# Substitutions in a nanobody against a Gemmiger helix-turn-helix regulator

The surface this nanobody covers lies on a helix-turn-helix transcriptional regulator from Gemmiger. It comprises an extended N-terminal segment, a helix bearing both aliphatic side chains and arginines, and a partly acidic patch near the C-terminus.

Target sequence: MKYTATTSPPNRQNHLQVLRLSRGLSQSALAAAVGVSTRTVKYWEHGQRTPKATSLLALAHHFDVPPESLLP

Starting nanobody: QVQLQESGGGLVQAGGSLRLSCAASGSTSNINLMGWYRQAPGKEREFVATINRRGDTNYADSVKGRFTISRDNAKNTVYLQMNSLKPEDTAVYYCAVLIVDRYSGGRIYYYWGQGTQVTVSS

Modelled complex:
């Protein structure tokens, strides 16, 4: 059997949470992987902060996505 | 579009092994991640294992050392080798793929399989 589905991100949600959860990563594990605090990852996922250039590139590399996937 | 076809589920005794397969067809060049998730009765769907285009893997703590995810890029197929199965591994196992559409600003899409039942008897 074959299935197709399309998921749009929720309002105010960037793709970061979806990417993290798809790989089974906790917020703390992601924070450690890119060299930031867990609180910083929480702020990013809630749209309270946008990753600075260094973090954005680290995230984009980590998930193998273009940086624009990680911006609102 | 990506279409998924799963196989390999079934009934097995505790301690036994199964191998799940999921073949992806369609626009497969944009597949960013392939993975397996499972849902036991009365529980939420949970992450099991993923493999990305580079071959990097992630596993849930509950399956590390027992399950192995792999992929055959020529066939666009992902496998889950499940060894040392326990009754708590009983669930419907879902294949999923994540697509990144670089032409629409990096928009992300998920495609899910229908699921295959794995039942581990004691």
């Amino acid at each position: 059997m074959k299935y197709t589905a399309t998921t749009s991100p929720p309002n105010r949600q960037n793709h970061l949470q979806v990417l993290r959860l798809s790989r089974g990563l906790s917020q703390s594990a992601l924070a450690a992987a890119v060299g930031v605090s867990t609180r910083t990852v929480k702020y990013w996922e809630h749209g309270q902060r946008t990753p600075k250039a260094t973090s954005l590139l680290a995230l984009a590399h980590h998930f193998d996505v273009p940086p624009e996937s990680l911006l609102p | 579009q990506v279409q998924l076809q799963e196989s390999g589920g079934g009934l097995v005794q505790a301690g036994g092994s199964l191998r799940l397969s999921c073949a992806a067809s369609g626009s497969t060049s944009n597949i960013n991640l392939m993975g397996w998730y499972r849902q036991a009765p009365g529980k939420e769907r949970e992450f099991v294992a993923t493999i990305n285009r580079r071959g990097d893997t992630n596993y849930a703590d509950s399956v590390k050392g027992r399950f192995t995810i792999s992929r055959d890029n020529a066939k666009n197929t992902v496998y889950l080798q499940m060894n040392s199965l326990k009754p708590e591994d009983t669930a419907v196992y879902y294949c999923a793929v994540l697509i990144v559409d670089r032409y629409s600003g990096g928009r992300i899409y998920y495609y899910w399989g229908q699921g295959t039942q794995v039942t581990v008897s004691s």

Numbering is sequential along each chain and follows no antibody scheme. All structures and effects on binding described here come from computation rather than experiment.

At the start, the binder's CDR1 loop sits over target S22 and R23, CDR2 reaches D64, and CDR3 covers H15, L19 and P66. Each step alters the binder and is compared with the reference, the best design so far.

## Step 1: Y110→N

Binder Y110, in CDR3, rests against target S22. Replacing it with asparagine greatly improves predicted binding, and the variant becomes the reference. N110 only grazes target T6, T7, S8, V18 and S22, while binder Q5 loses contact with target K2. No strong new contact explains the gain, so the aromatic ring may have been too bulky here.

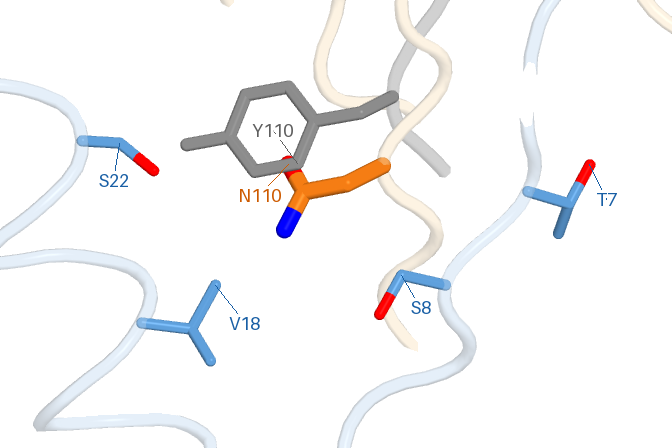
Y110→N, with the old side chain in gray, the new one in orange, and target T7, S8, V18 and S22 in blue. Dashes in these pictures mark polar contacts in a single prediction; a bond that most other predictions lack is treated as absent in the text.

## Step 2: L33→G, R54→T, G106→N

In CDR1, L33 lies against target S22 and R23. In CDR2, R54 skims target H61, H62 and D64, and in CDR3 the G106 backbone hydrogen-bonds to target S69. Together the substitutions are expected to hurt, so the reference stays. N106 keeps the backbone bond and adds a hydrogen bond to target E68, but G33 and T54 have no stable contacts. Losing the leucine's packing may outweigh the gains.

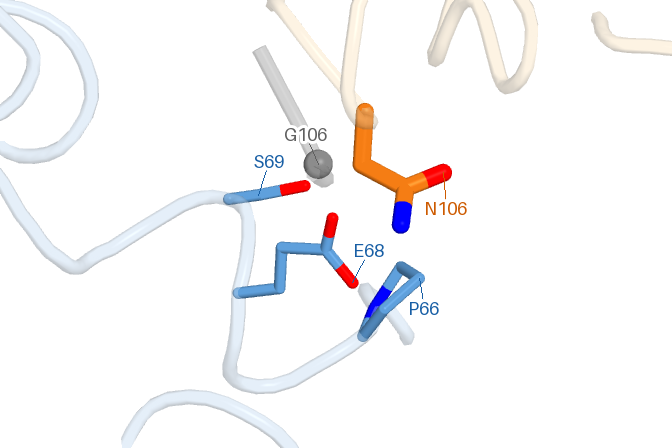
G106→N beside target P66, E68 and S69.

## Step 3: G105→R, Y109→F

Within CDR3, G105 brushes target E68 and S69, and Y109 has no consistent partner. Predicted binding is reduced, and the pair is dropped. R105 still only brushes the same residues, while F109 meets target P9. The arginine may bring a charge to the interface without a compensating salt bridge.

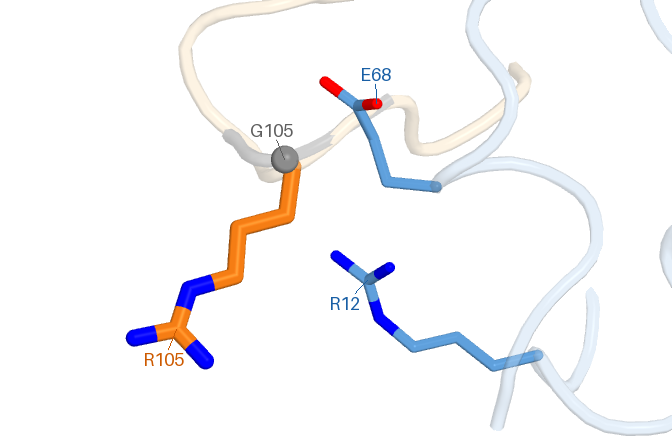
G105→R with target R12 and E68.

## Step 4: I108→N

CDR3 residue I108 nestles against target H15 and L19. Asparagine is expected to hurt badly and is not kept. The variant cannot be placed on the target with confidence. A polar amide is probably a poor replacement for hydrocarbon on this largely nonpolar patch.

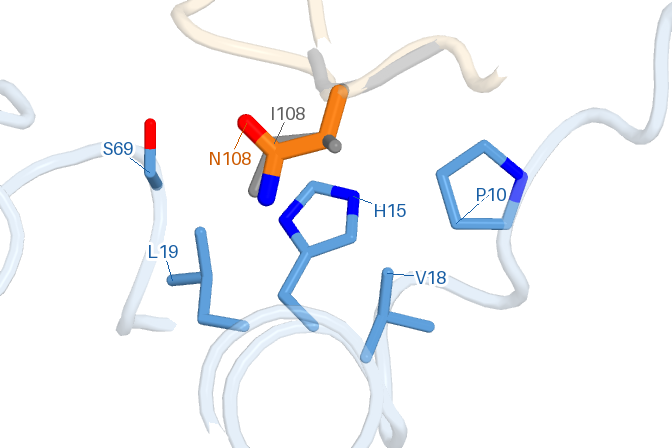
I108→N, overlaid on the reference's position, near target H15, V18 and L19.

## Step 5: N32→G

In CDR1, N32 hydrogen-bonds to target R23 and to the backbone of target F63 and D64. With glycine, predicted binding falls sharply, and the reference stands. No reliable bound arrangement emerges. The amide likely ties two parts of the target surface to the loop, which glycine has no side chain to do.

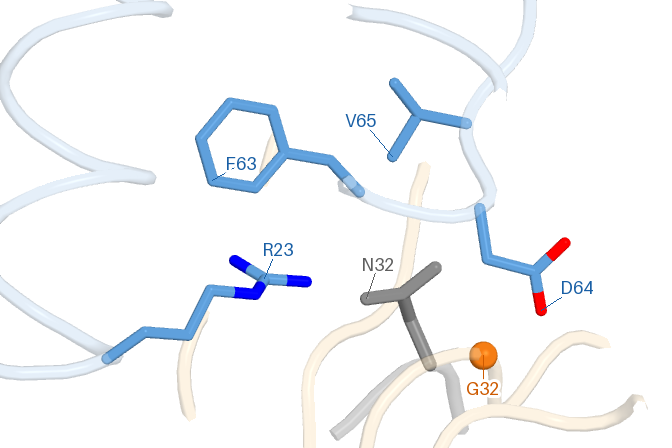
N32→G with target R23, F63, D64 and V65.

## Step 6: Y109→F

Binder Y109, which lacks a lasting target contact, loses its hydroxyl. Predicted binding is essentially unchanged, and tyrosine stays. F109 makes only glancing contact with target T6. This suggests that the loss in step 3 comes from G105→R, alone or in combination with F109.

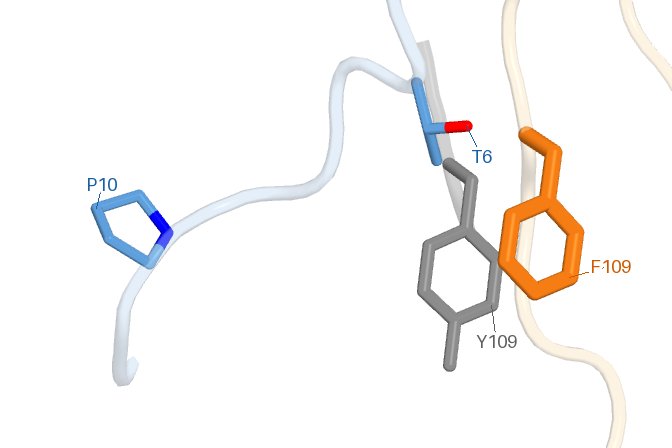
Y109→F near target T6 and P10.

## Step 7: I99→V, G105→R, N110→L

In CDR3, I99 has no regular partner, G105 skims target E68 and S69, and N110 grazes target T6 to S8, V18 and S22. The combination is expected to help and becomes the reference. V99 stays off the target, and L110 lightly touches T6 and T7 there. Binder R105 now lies along target R12 and hydrogen-bonds to it through its own backbone. Arginines can stack despite their like charges, which may contribute, but no single substitution can take the credit.

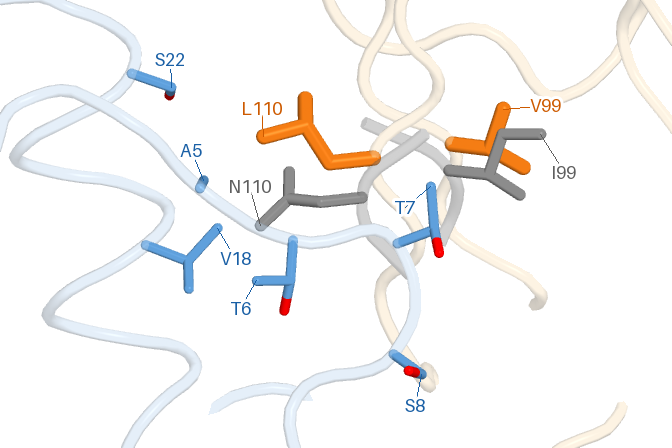
N110→L and I99→V with target T6, T7, V18 and S22.

## Step 8: R53→N, R107→Y, I108→S

CDR2 residue R53 forms a salt bridge with target D64. In CDR3, R107 rests on target H15 near R12, while I108 covers target H15 and L19 and makes a backbone hydrogen bond to H15. Predicted binding is greatly reduced, and none of the three is kept. The modelled complex is too uncertain to show contacts. Given step 4, a polar residue at 108 could be enough to explain the loss.

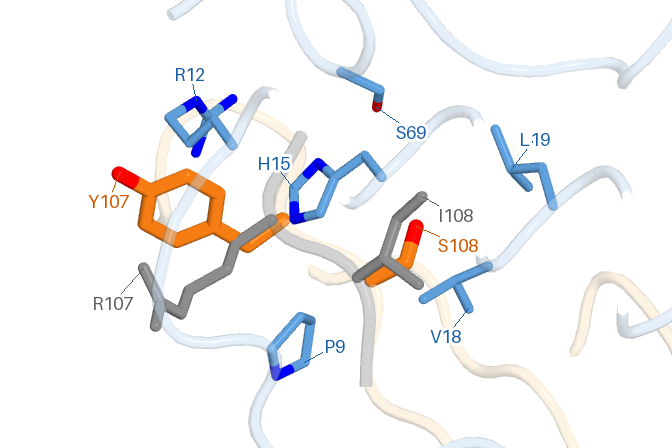
I108→S and R107→Y, overlaid on the reference's position, near target R12, H15 and L19.

## Step 9: L33→G, N58→S, R105→G

Binder L33 contacts target S22 and R23, N58 in CDR2 brushes that same arginine, and binder R105 lies along target R12. This set is expected to hurt, so the reference holds. S58 gains a hydrogen bond to the target R23 backbone, but G33 loses contact and G105 retains only the backbone bond. Lost packing at either glycine is a plausible cause.

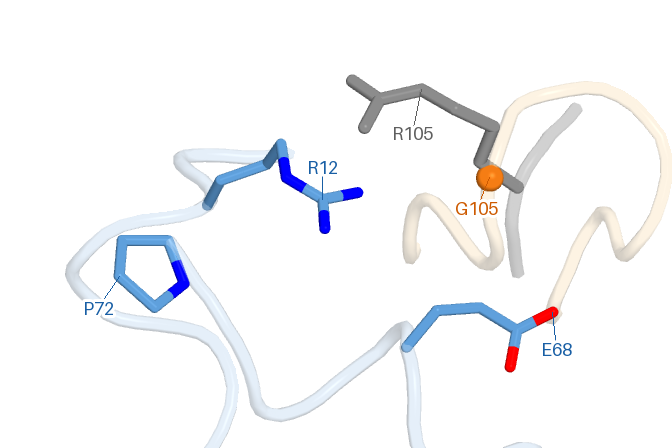
R105→G with target R12, E68 and P72.

## Step 10: I108→Q

Glutamine puts a longer, flexible amide where binder I108 meets target H15 and L19. Predicted binding drops steeply, and isoleucine stays. The variant has no dependable placement. Extra reach apparently cannot make up for lost hydrophobic surface.

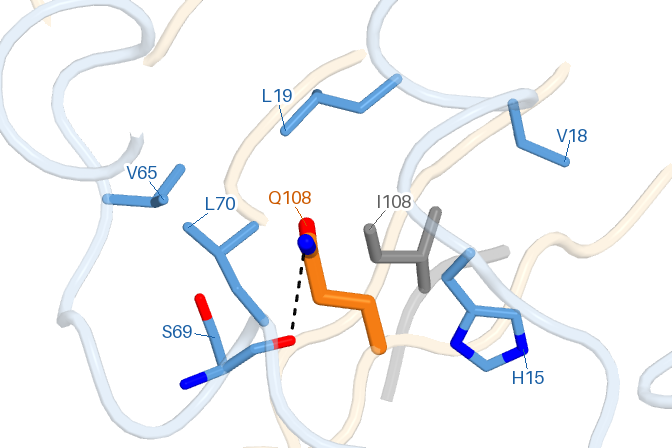
I108→Q among target H15, V18, L19 and L70.

## Step 11: V100→Y, S104→E, R105→D

In CDR3, V100 sits on target P66, while S104 grazes target R12 and R105 lies against it. The trio is expected to hurt severely and is discarded. Acidic side chains might seem suited to R12, but no trustworthy complex is predicted. Tyrosine could crowd the proline, or the charges could reshape the loop, and this step cannot tell which.

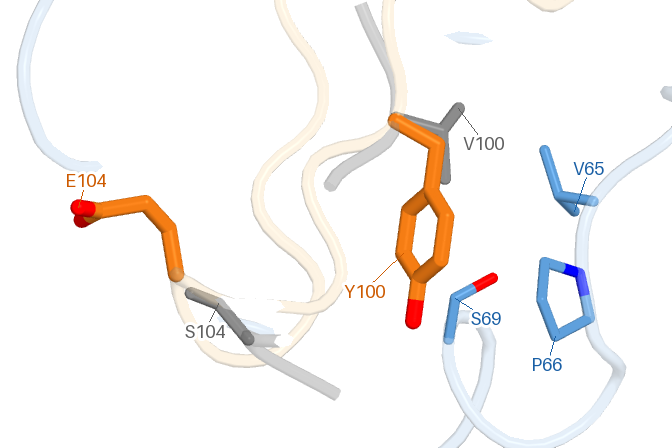
V100→Y and S104→E with target V65, P66 and S69.

## Step 12: V99→T, L110→M

Binder V99 has no persistent contact, and L110 lightly touches target T6 and T7. Predicted binding is improved, giving a new reference. T99 remains off the target, M110 adds light contacts with target V18 and S22, and framework S25 gains a hydrogen bond to target K2. Flexible methionine may fit the space better, although its effect is not separated from threonine's.

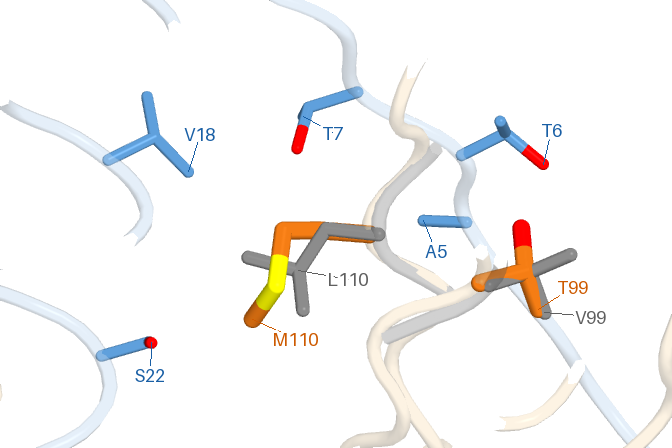
L110→M and V99→T with target T6, T7, V18 and S22.

## Step 13: L33→F, R105→G

Binder L33 covers target S22 and R23. Binder R105, still against target R12, now also hydrogen-bonds to the backbone of target P72. The pair reduces predicted binding and is set aside. F33 keeps the leucine's partners, whereas G105 keeps only the backbone bond to R12. Losing the arginine side chain may be responsible, though the larger ring could also fit less well.

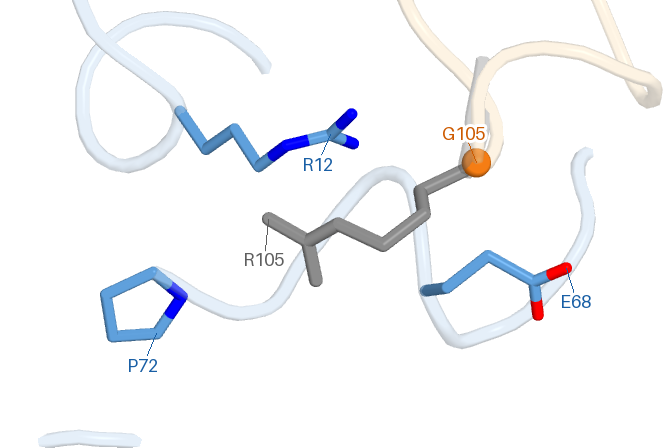
R105→G beside target R12, E68 and P72.

## Step 14: N58→T, R105→G, M110→R

Binder N58 skims target R23, R105 engages target R12 and P72, and M110 grazes target T6, T7, V18 and S22. These substitutions are expected to hurt and are not carried forward. T58 behaves much like asparagine, G105 loses the side-chain contacts, and R110 presses on target S22 and hydrogen-bonds to it. Either the loss at 105 or renewed bulk at 110 could outweigh that bond.

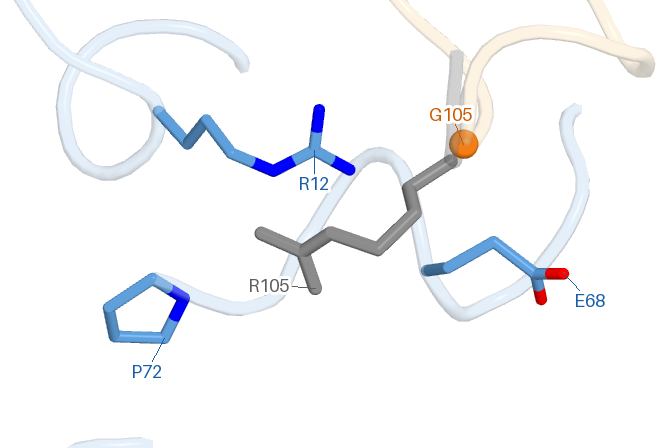
R105→G near target R12, E68 and P72.

## Step 15: L33→A, R105→G

Two binder side chains shrink: L33, on target S22 and R23, and R105, on target R12 and P72. Predicted binding is reduced, leaving the reference in place. A33 scarcely reaches R23, G105 holds only its backbone bond, and framework Y37 shifts its hydrogen bond from the backbone of target S22 to that of L21. Thinner packing at one or both sites is the likely cost.

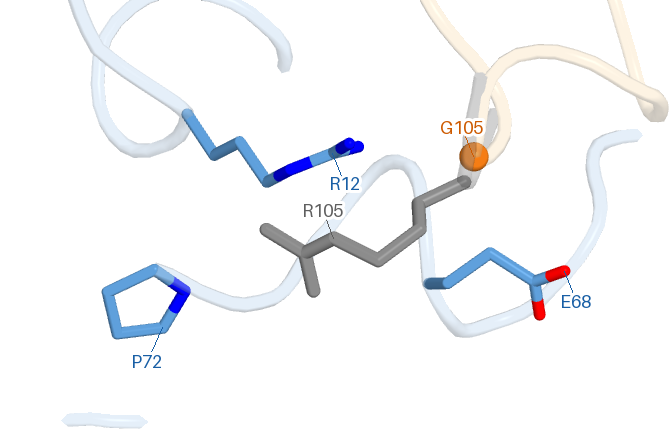
R105→G shown with target R12, E68 and P72.

## Step 16: N32→D

Binder N32 links target R23 with the backbone of F63 and D64, and aspartate has nearly the same shape. The substitution is expected to hurt greatly, so asparagine stays. D32 forms a salt bridge with target R23 but loses the backbone bonds and sits close to the negative D64. As with glycine, the missing hydrogen-bond donor probably matters, here compounded by repulsion.

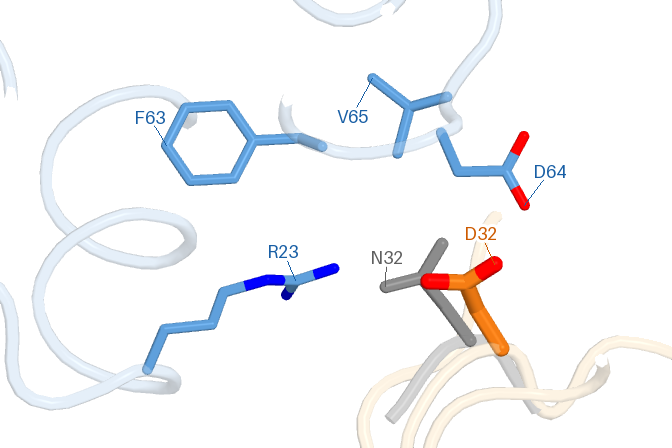
N32→D with target R23, F63, D64 and V65.

## The final design

The best design comes from step 12 and carries I99→T, G105→R and Y110→M relative to the start. Its predicted binding is greatly improved, and its interface is modelled with confidence.

Final nanobody: QVQLQESGGGLVQAGGSLRLSCAASGSTSNINLMGWYRQAPGKEREFVATINRRGDTNYADSVKGRFTISRDNAKNTVYLQMNSLKPEDTAVYYCAVLTVDRYSRGRIYMYWGQGTQVTVSS

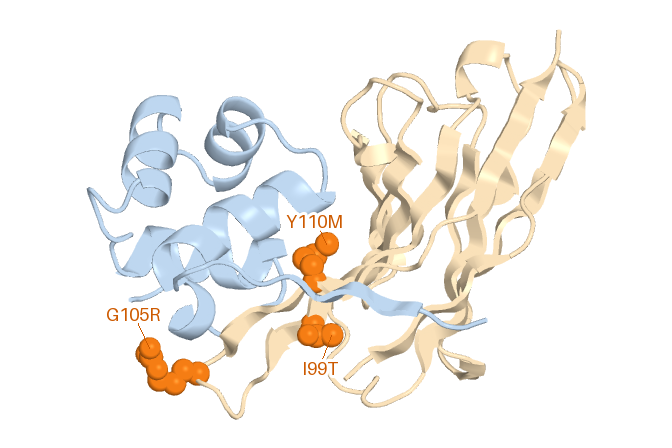
The final complex, with the target in pale blue, the binder in pale orange and the side chains that differ from the start as orange spheres.

## What this target wants from a binder

The predictions most clearly favor two binder residues: a hydrophobic I108 against target H15, V18 and L19, and a neutral amide, N32, between target R23 and the F63–D64 backbone. Around them, binder L33 covers target S22 and R23, V100 meets target P66, and R53 pairs with target D64, although these positions change only in combinations.

At binder position 110, the predictions favor light contact: asparagine beats tyrosine, and leucine and methionine each belong to further gains. Binder R105 appears useful only in a context where it reaches target R12.

The predictions argue against polar residues at 108, glycine or an acid at 32, and probably bulk pressed against target S22 from position 110. They also caution against trading established packing for an extra hydrogen bond.